Substitutions in a nanobody directed at a TraR/DksA family transcriptional regulator

A cysteine, the second of a closely spaced pair, lies in a loop of the target, a TraR/DksA family transcriptional regulator, among acidic, polar and aliphatic residues. Variants of a nanobody (VHH) were ranked against this protein. All structures and binding effects were computed rather than measured, and they may be mistaken.

Target sequence: MSLSNAQQENLKKRLEQMKQQIEEDLRHHNPGKLDAGAGEGDSVTNDVISHDTMAQYLHQHEEWQALQRAQARLAENIADICQECGVLIPFARLEAEPTAERCIACQEKMEAEQQRLHIHTHNSM

Starting nanobody: QLQLVESGGGLVQAGGSMRLSCAASRNIMGYIMGWHRQAPGKQRELVAKIIGDRTNYADSVKGRFTISRDNTKNTVYLQMNSLKVEDTAVYYCAAQRISTGKEYWGQGTQVTVSS

Computed backbone of the complex, before any changes:
């Protein structure tokens, strides 16, 4: 069963709200930069503040990209389709994690593989 | 490489029915499967696609065509009912990997609807 129109609208609003929150958070660290770069501090002070803000920005950039992919998936009517196996992702999972793009089984498989590779790359010799 | 082979095309009278099949060389889970068609001198157009258990149709075929898939046989079908001369075209099976967006296409099968 596909997502209802109400469920799709709920996810659409949630994703937009999440993106707006990221934009707001970045404005608090660097006023004006997201609004066409209107802020004007001296370059030295901006460099120090911008290093902390840049680290925050890079972290949030990955979240922003995940939101963009989720919005695209919703627009293409595949938000509830696991990208690995094609099994449906329940609305409850999407409600809890709107950027989910894998079913629980595929997500667990990916996480287990990442943990196994992490163990191999650490090589506890 | 995913390979797609269409079959089931041919000549049919207007008002008739025909079923196209698309056999994939490997598991089609994780793919968006679809049918496109191209009449002579025209651009290729989407006819139908299936994503999981969800289907989409071009307005020109809604209510007449049905797309379905059998993942155990790695096969996608297009049931075409109430055929019109305007449905005459080469029909192509297509697959798009959901995770990467990469597309794969069959060689096509001719459907000719005579009046």
């Amino acid at each position: 069963m596909s997502l209802s129109n109400a469920q799709q609208e709920n996810l659409k609003k949630r994703l937009e709200q999440m993106k707006q929150q990221i934009e707001e958070d970045l404005r608090h660290h660097n006023p004006g930069k997201l609004d066409a770069g209107a802020g004007e501090g001296d370059s030295v002070t901006n460099d120090v503040i911008s290093h902390d803000t840049m680290a925050q920005y890079l972290h949030q950039h990955e979240e922003w990209q995940a939101l963009q992919r989720a919005q695209a998936r919703l627009a293409e009517n595949i938000a509830d389709i696991c990208q690995e196996c094609g099994v449906l992702i329940p609305f409850a999972r999407l409600e809890a994690e709107p950027t989910a793009e894998r079913c629980i089984a595929c997500q667990e498989k990916m996480e287990a593989e990442q943990q196994r590779l992490h163990i191999h790359t650490h090589n506890s010799m | 490489q995913l390979q797609l082979v269409e079959s089931g095309g041919g000549l049919v009278q207007a008002g008739g029915s025909m079923r196209l099949s698309c056999a994939a060389s490997r598991n089609i889970m994780g793919y968006i499967m679809g049918w496109h068609r191209q009449a002579p001198g025209k651009q290729r157009e989407l006819v139908a696609k299936i994503i999981g258990d969800r289907t989409n149709y071009a307005d020109s075929v809604k209510g007449r065509f049905t797309i379905s898939r059998d993942n155990t046989k790695n096969t996608v079908y297009l049931q075409m009912n109430s055929l019109k001369v305007e449905d005459t075209a080469v029909y192509y099976c297509a697959a798009q990997r959901i995770s990467t967006g990469k597309e794969y296409w069959g060689q096509g099968t001719q459907v000719t609807v005579s009046s």

Residues were numbered sequentially along each chain, not by an antibody scheme. Each candidate carried one substitution in a binding loop (CDR) and was compared with the reference, the best design up to that point.

I98R, in CDR3, was predicted to weaken binding. It exchanged a branched hydrocarbon side chain for a long, positively charged one. Neither the starting nanobody nor this candidate could be placed reliably on the target, so no contact explained the result.

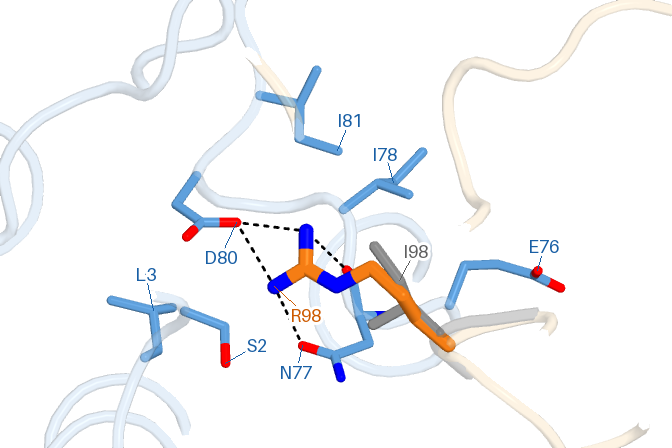
I98R with target S2, L3, E76, N77, I78, D80 and I81, the old binder laid onto the new pose (old side chain gray, new one orange, target residues blue). Only one of the repeated predictions is pictured each time, with dashes for its possible hydrogen bonds; the text goes by what most predictions agree on, which may be fewer bonds.

The binder was altered by R54L, in CDR2, and its modelled grip on the target loosened. Leucine removed the charge and hydrogen-bond donors of the arginine side chain, but the binding position remained uncertain.

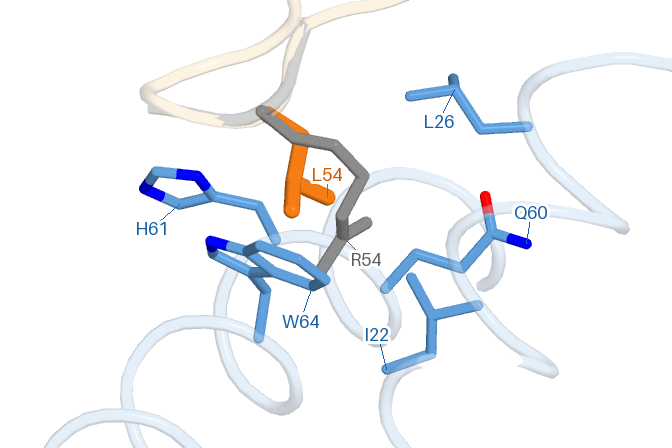
R54L with target I22, L26, Q60, H61 and W64, the old binder laid onto the new pose.

Introduced into the binder, R54S gave a lower predicted affinity. Serine is polar but much shorter than arginine, and again there was no dependable complex to interpret.

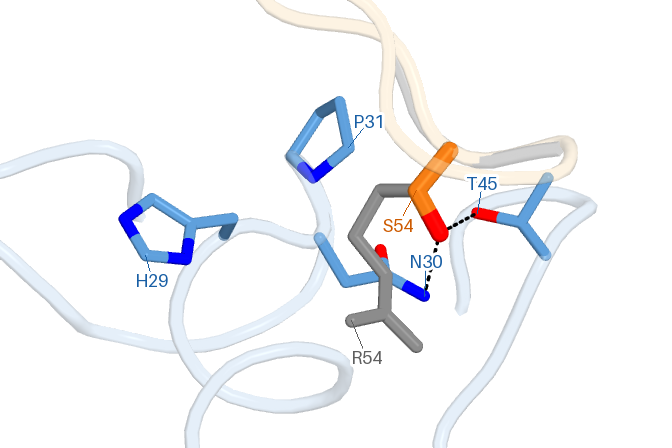
R54S with target H29, N30, P31 and T45, the old binder superposed on the new pose.

The model suggested that R54K left affinity lower than before. The placement was still unresolved, although the result with lysine hinted that positive charge alone could not replace arginine here.

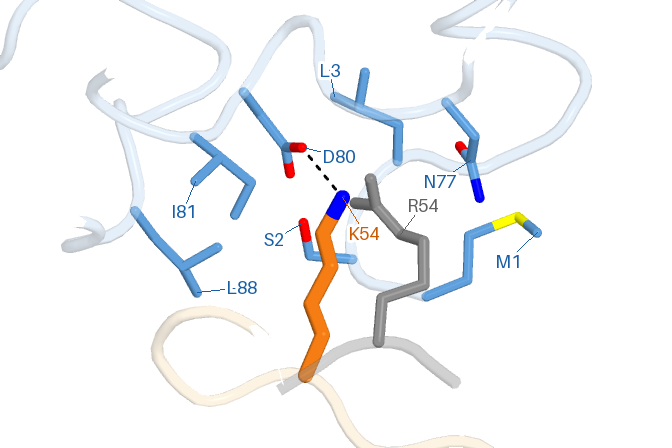
R54K with target M1, S2, L3, N77, D80, I81 and L88.

R54Y weakened predicted binding. A large, neutral aromatic side chain brought no settled binding position either, leaving the structural cause unknown.

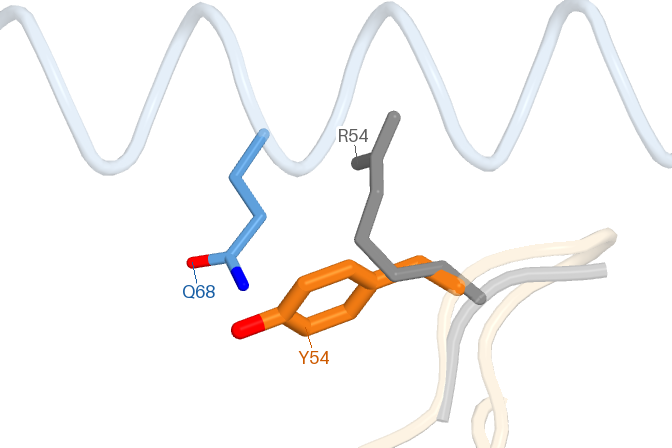
R54Y with target Q68, the old binder laid onto the new pose.

The binder was altered by I98Y, which loosened its computed grip. With a bulkier ring in CDR3, the candidate still lacked a credible fit to the target. The starting nanobody remained the reference.

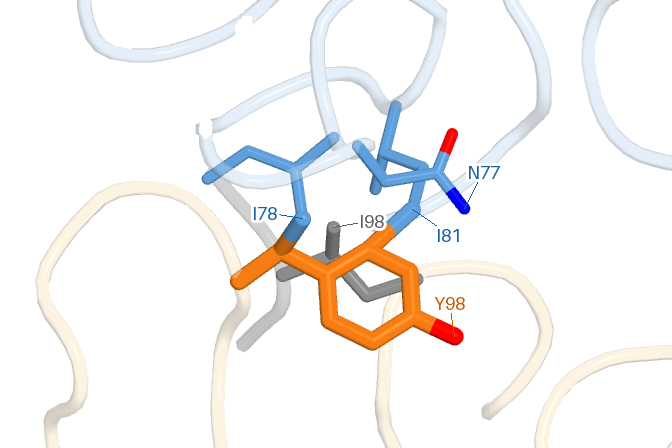
I98Y with target N77, I78 and I81, the old binder superposed on the new pose.

Introduced into CDR3, Q96R gave an improved predicted affinity. The nanobody now took up a defined position, in which R96 formed a salt bridge with E76 on a target helix. Glutamine can hydrogen-bond to a carboxylate but cannot balance its charge, so the new ion pair plausibly helped to locate the binder. This candidate became the reference.

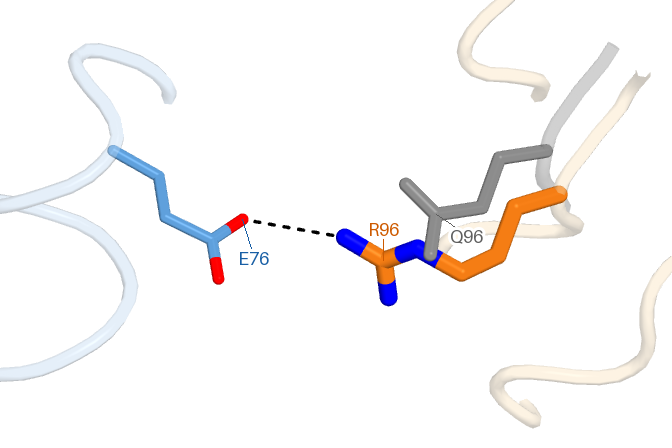
Q96R with target E76.

The model suggested that R54S, now made alongside R96, left affinity far lower than before. In the reference, binder R54 lay against target S2 and I81, hydrogen-bonded to the backbone of N77 and formed a salt bridge with D80. Serine presumably lacked the reach and charge for these contacts, and the complex was no longer well defined.

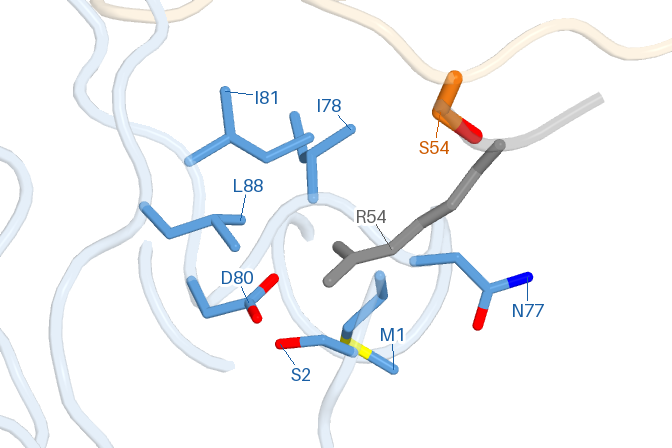
R54S with target M1, S2, N77, I78, D80, I81 and L88.

R54F greatly weakened predicted binding, and the binder's position again became uncertain. A phenyl ring could in principle rest against target I81, but it could supply neither the salt bridge to D80 nor the hydrogen bond to N77. Nonpolar bulk thus seemed a poor replacement for arginine.

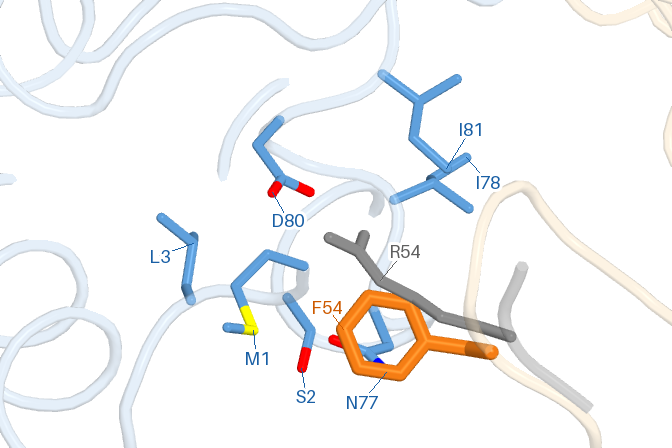
R54F with target S2, N77, I78, D80 and I81, the variant laid onto the earlier design's pose.

The binder was altered by S99R, in CDR3, and its predicted grip stayed about as it was. Serine had contacted target Q83; arginine kept that contact and added a salt bridge with target E84. The cost of desolvating and ordering a long charged side chain may have offset the new attraction. The substitution was not carried forward.

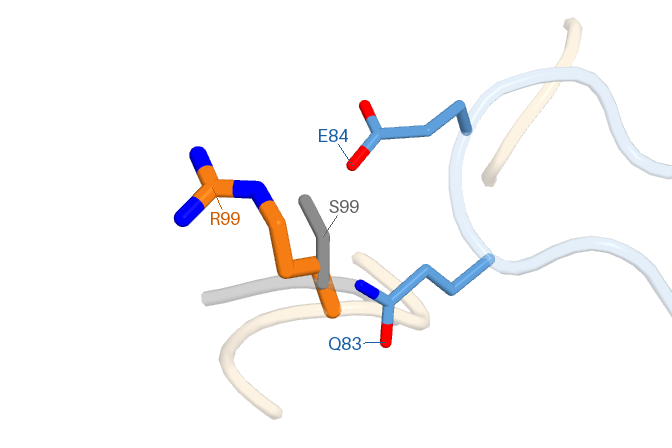
S99R with target Q83 and E84.

Introduced into the binder, I98L gave a higher computed affinity. Both isoleucine and leucine lay against target Q83, so the contacts did not explain the gain. The two are equal in size, but leucine branches farther from the backbone and may have fitted more comfortably. The reference now carried Q96R and I98L.

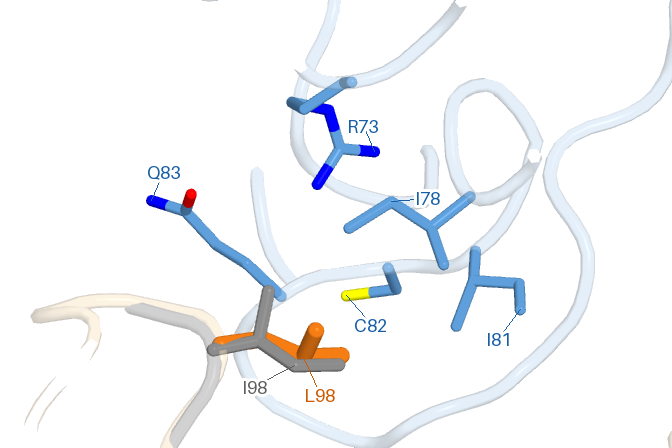
I98L with target R73, I78, I81, C82 and Q83.

The model suggested that R96K lowered affinity for the target. The salt bridge with target E76 disappeared, and lysine found no lasting partner despite its positive charge. Arginine reaches slightly farther and can offer a carboxylate two hydrogen bonds at once, which probably mattered here. R96 was retained.

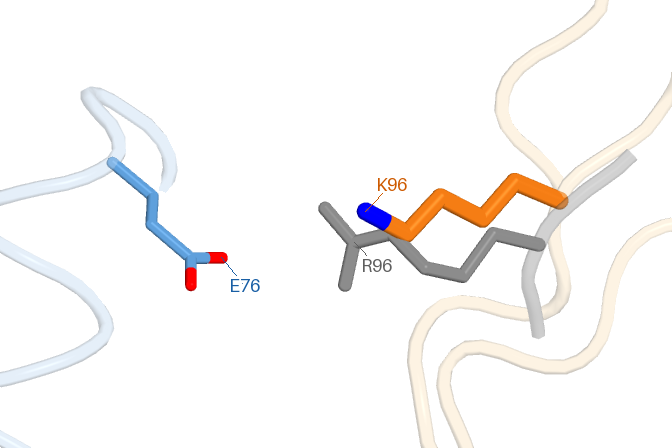
R96K with target E76.

G30P, in CDR1, greatly improved predicted binding. Glycine had only grazed target Q83, E84, C85 and G86, whereas proline sat against C85. The neighbouring binder residue, M29, exchanged its contact with target C85 for one with G86. Proline adds a nonpolar ring and restricts the backbone, so it may have both filled space and steadied the loop. G30P joined Q96R and I98L in the reference.

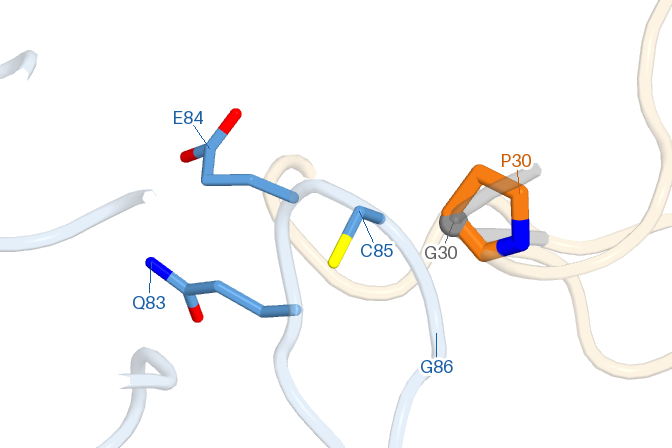
G30P with target Q83, E84, C85 and G86.

The binder was altered by M29W, and its modelled grip loosened sharply. Methionine had lain along target G86 and V87. Tryptophan contacted target C85 instead, and binder P30 lost its own contact with that cysteine. The large, rigid indole apparently disturbed an arrangement that flexible methionine allowed. M29 was kept.

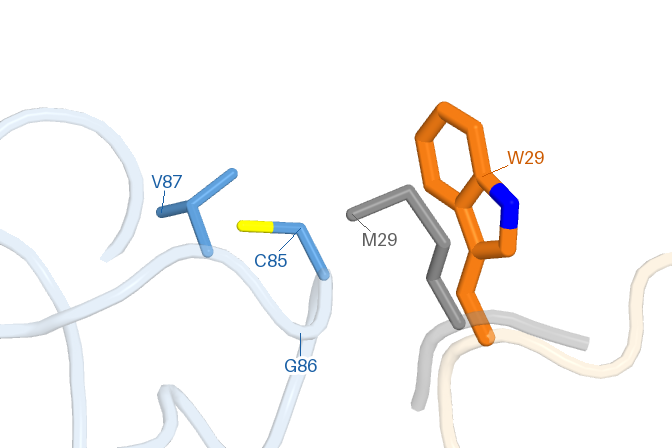
M29W with target C85, G86 and V87.

Introduced into the binder, R54Q gave a reduced predicted affinity. In this reference, R54 made its earlier contacts with target S2, N77, D80 and I81 and also hydrogen-bonded to S2. Glutamine lay against N77 and kept the hydrogen bond to its backbone, but lost the other three partners. A shorter, neutral amide seemed able to do only part of arginine's work.

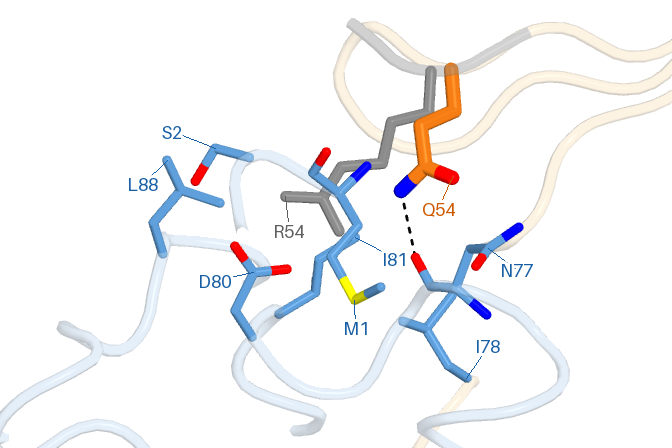
R54Q with target M1, S2, N77, I78, D80, I81 and L88.

The model suggested that R96S left affinity lower than that of the reference. Short and uncharged, serine gave up the salt bridge with target E76 and made no persistent contact in its place. Together with the glutamine and lysine results, this pointed to a specific preference for arginine.

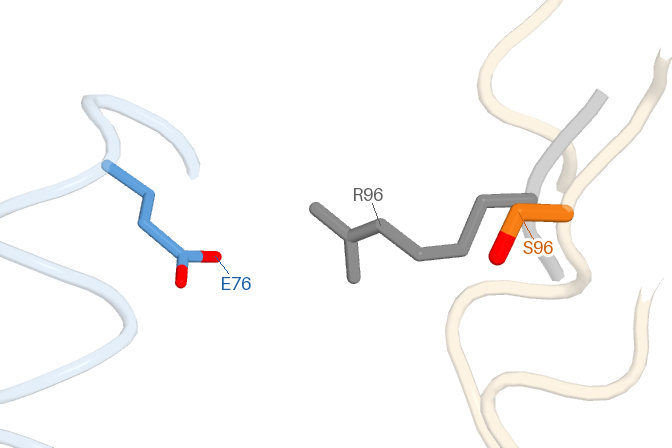
R96S with target E76.

R54Y, made this time in the triply substituted reference, weakened predicted binding. Tyrosine rested against target N77 but reproduced neither arginine's hydrogen bonds, its salt bridge with D80, nor its packing against S2 and I81. The new contact was apparently too little compensation.

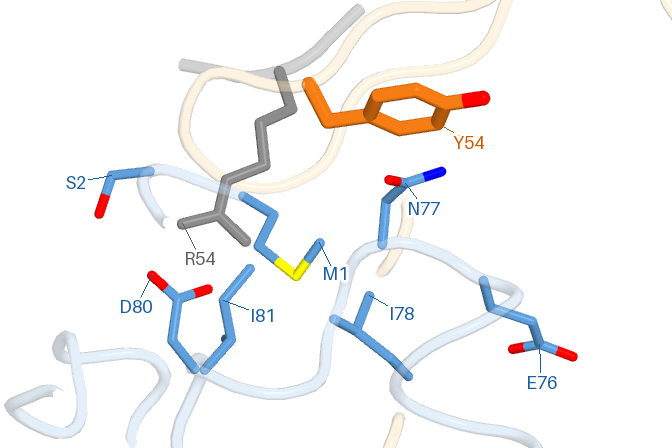
R54Y with target M1, S2, E76, N77, I78, D80 and I81.

The binder was altered by R54E, and its computed grip became much looser. The well-defined complex seen with arginine gave way to an uncertain one. In the reference arrangement, glutamate would have brought a negative charge near target D80, probably turning attraction into repulsion.

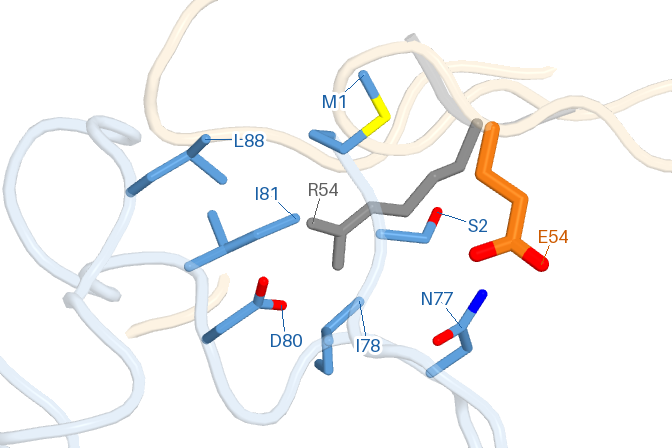
R54E with target S2, N77, I78, D80 and I81, the variant laid onto the earlier design's pose.

Introduced into the binder, R54V gave a severely compromised predicted affinity, and the candidate could not be positioned reliably. Valine's short, nonpolar side chain could not replace the polar bonds to target S2, N77 and D80, which likely accounted for the loss. The reference was unchanged.

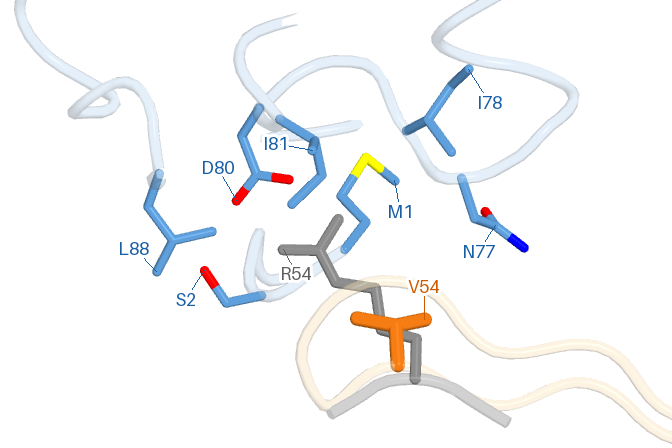
R54V with target M1, S2, N77, I78, D80, I81 and L88.

The best design overall combined G30P, Q96R and I98L. It ranked far above the starting nanobody, although its interface was predicted with only moderate confidence.

Final nanobody: QLQLVESGGGLVQAGGSMRLSCAASRNIMPYIMGWHRQAPGKQRELVAKIIGDRTNYADSVKGRFTISRDNTKNTVYLQMNSLKVEDTAVYYCAARRLSTGKEYWGQGTQVTVSS

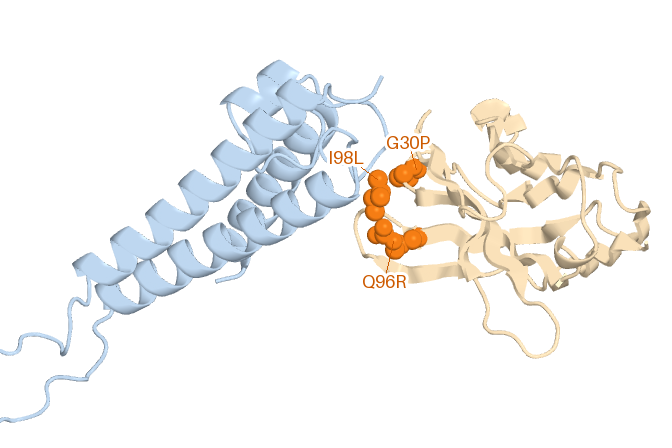
The whole final complex, with the target pale blue, the binder pale orange and the side chains from G30P, Q96R and I98L as orange spheres.

The predictions favored a binder that met two acidic target residues with arginines and covered the adjoining loop with moderately sized, mostly nonpolar side chains. Binder R54 paired with target D80 while also engaging S2, N77 and I81, and binder R96 paired with target E76. In CDR1, the preferred residues were a compact, rigid P30 against target C85 and a flexible M29 along target G86 and V87. In CDR3, L98 and S99 lay against target Q83, with leucine preferred to isoleucine at 98 and a small serine sufficient at 99, where an added salt bridge brought no clear gain. Binder I51 covered target I78 and I81, although its contribution was never tested by substitution. The predictions argued against replacing either arginine, even with lysine, and against tryptophan at binder position 29 or glycine at 30. Arginine and tyrosine at 98 were also disfavored, though only in a background whose binding position was uncertain.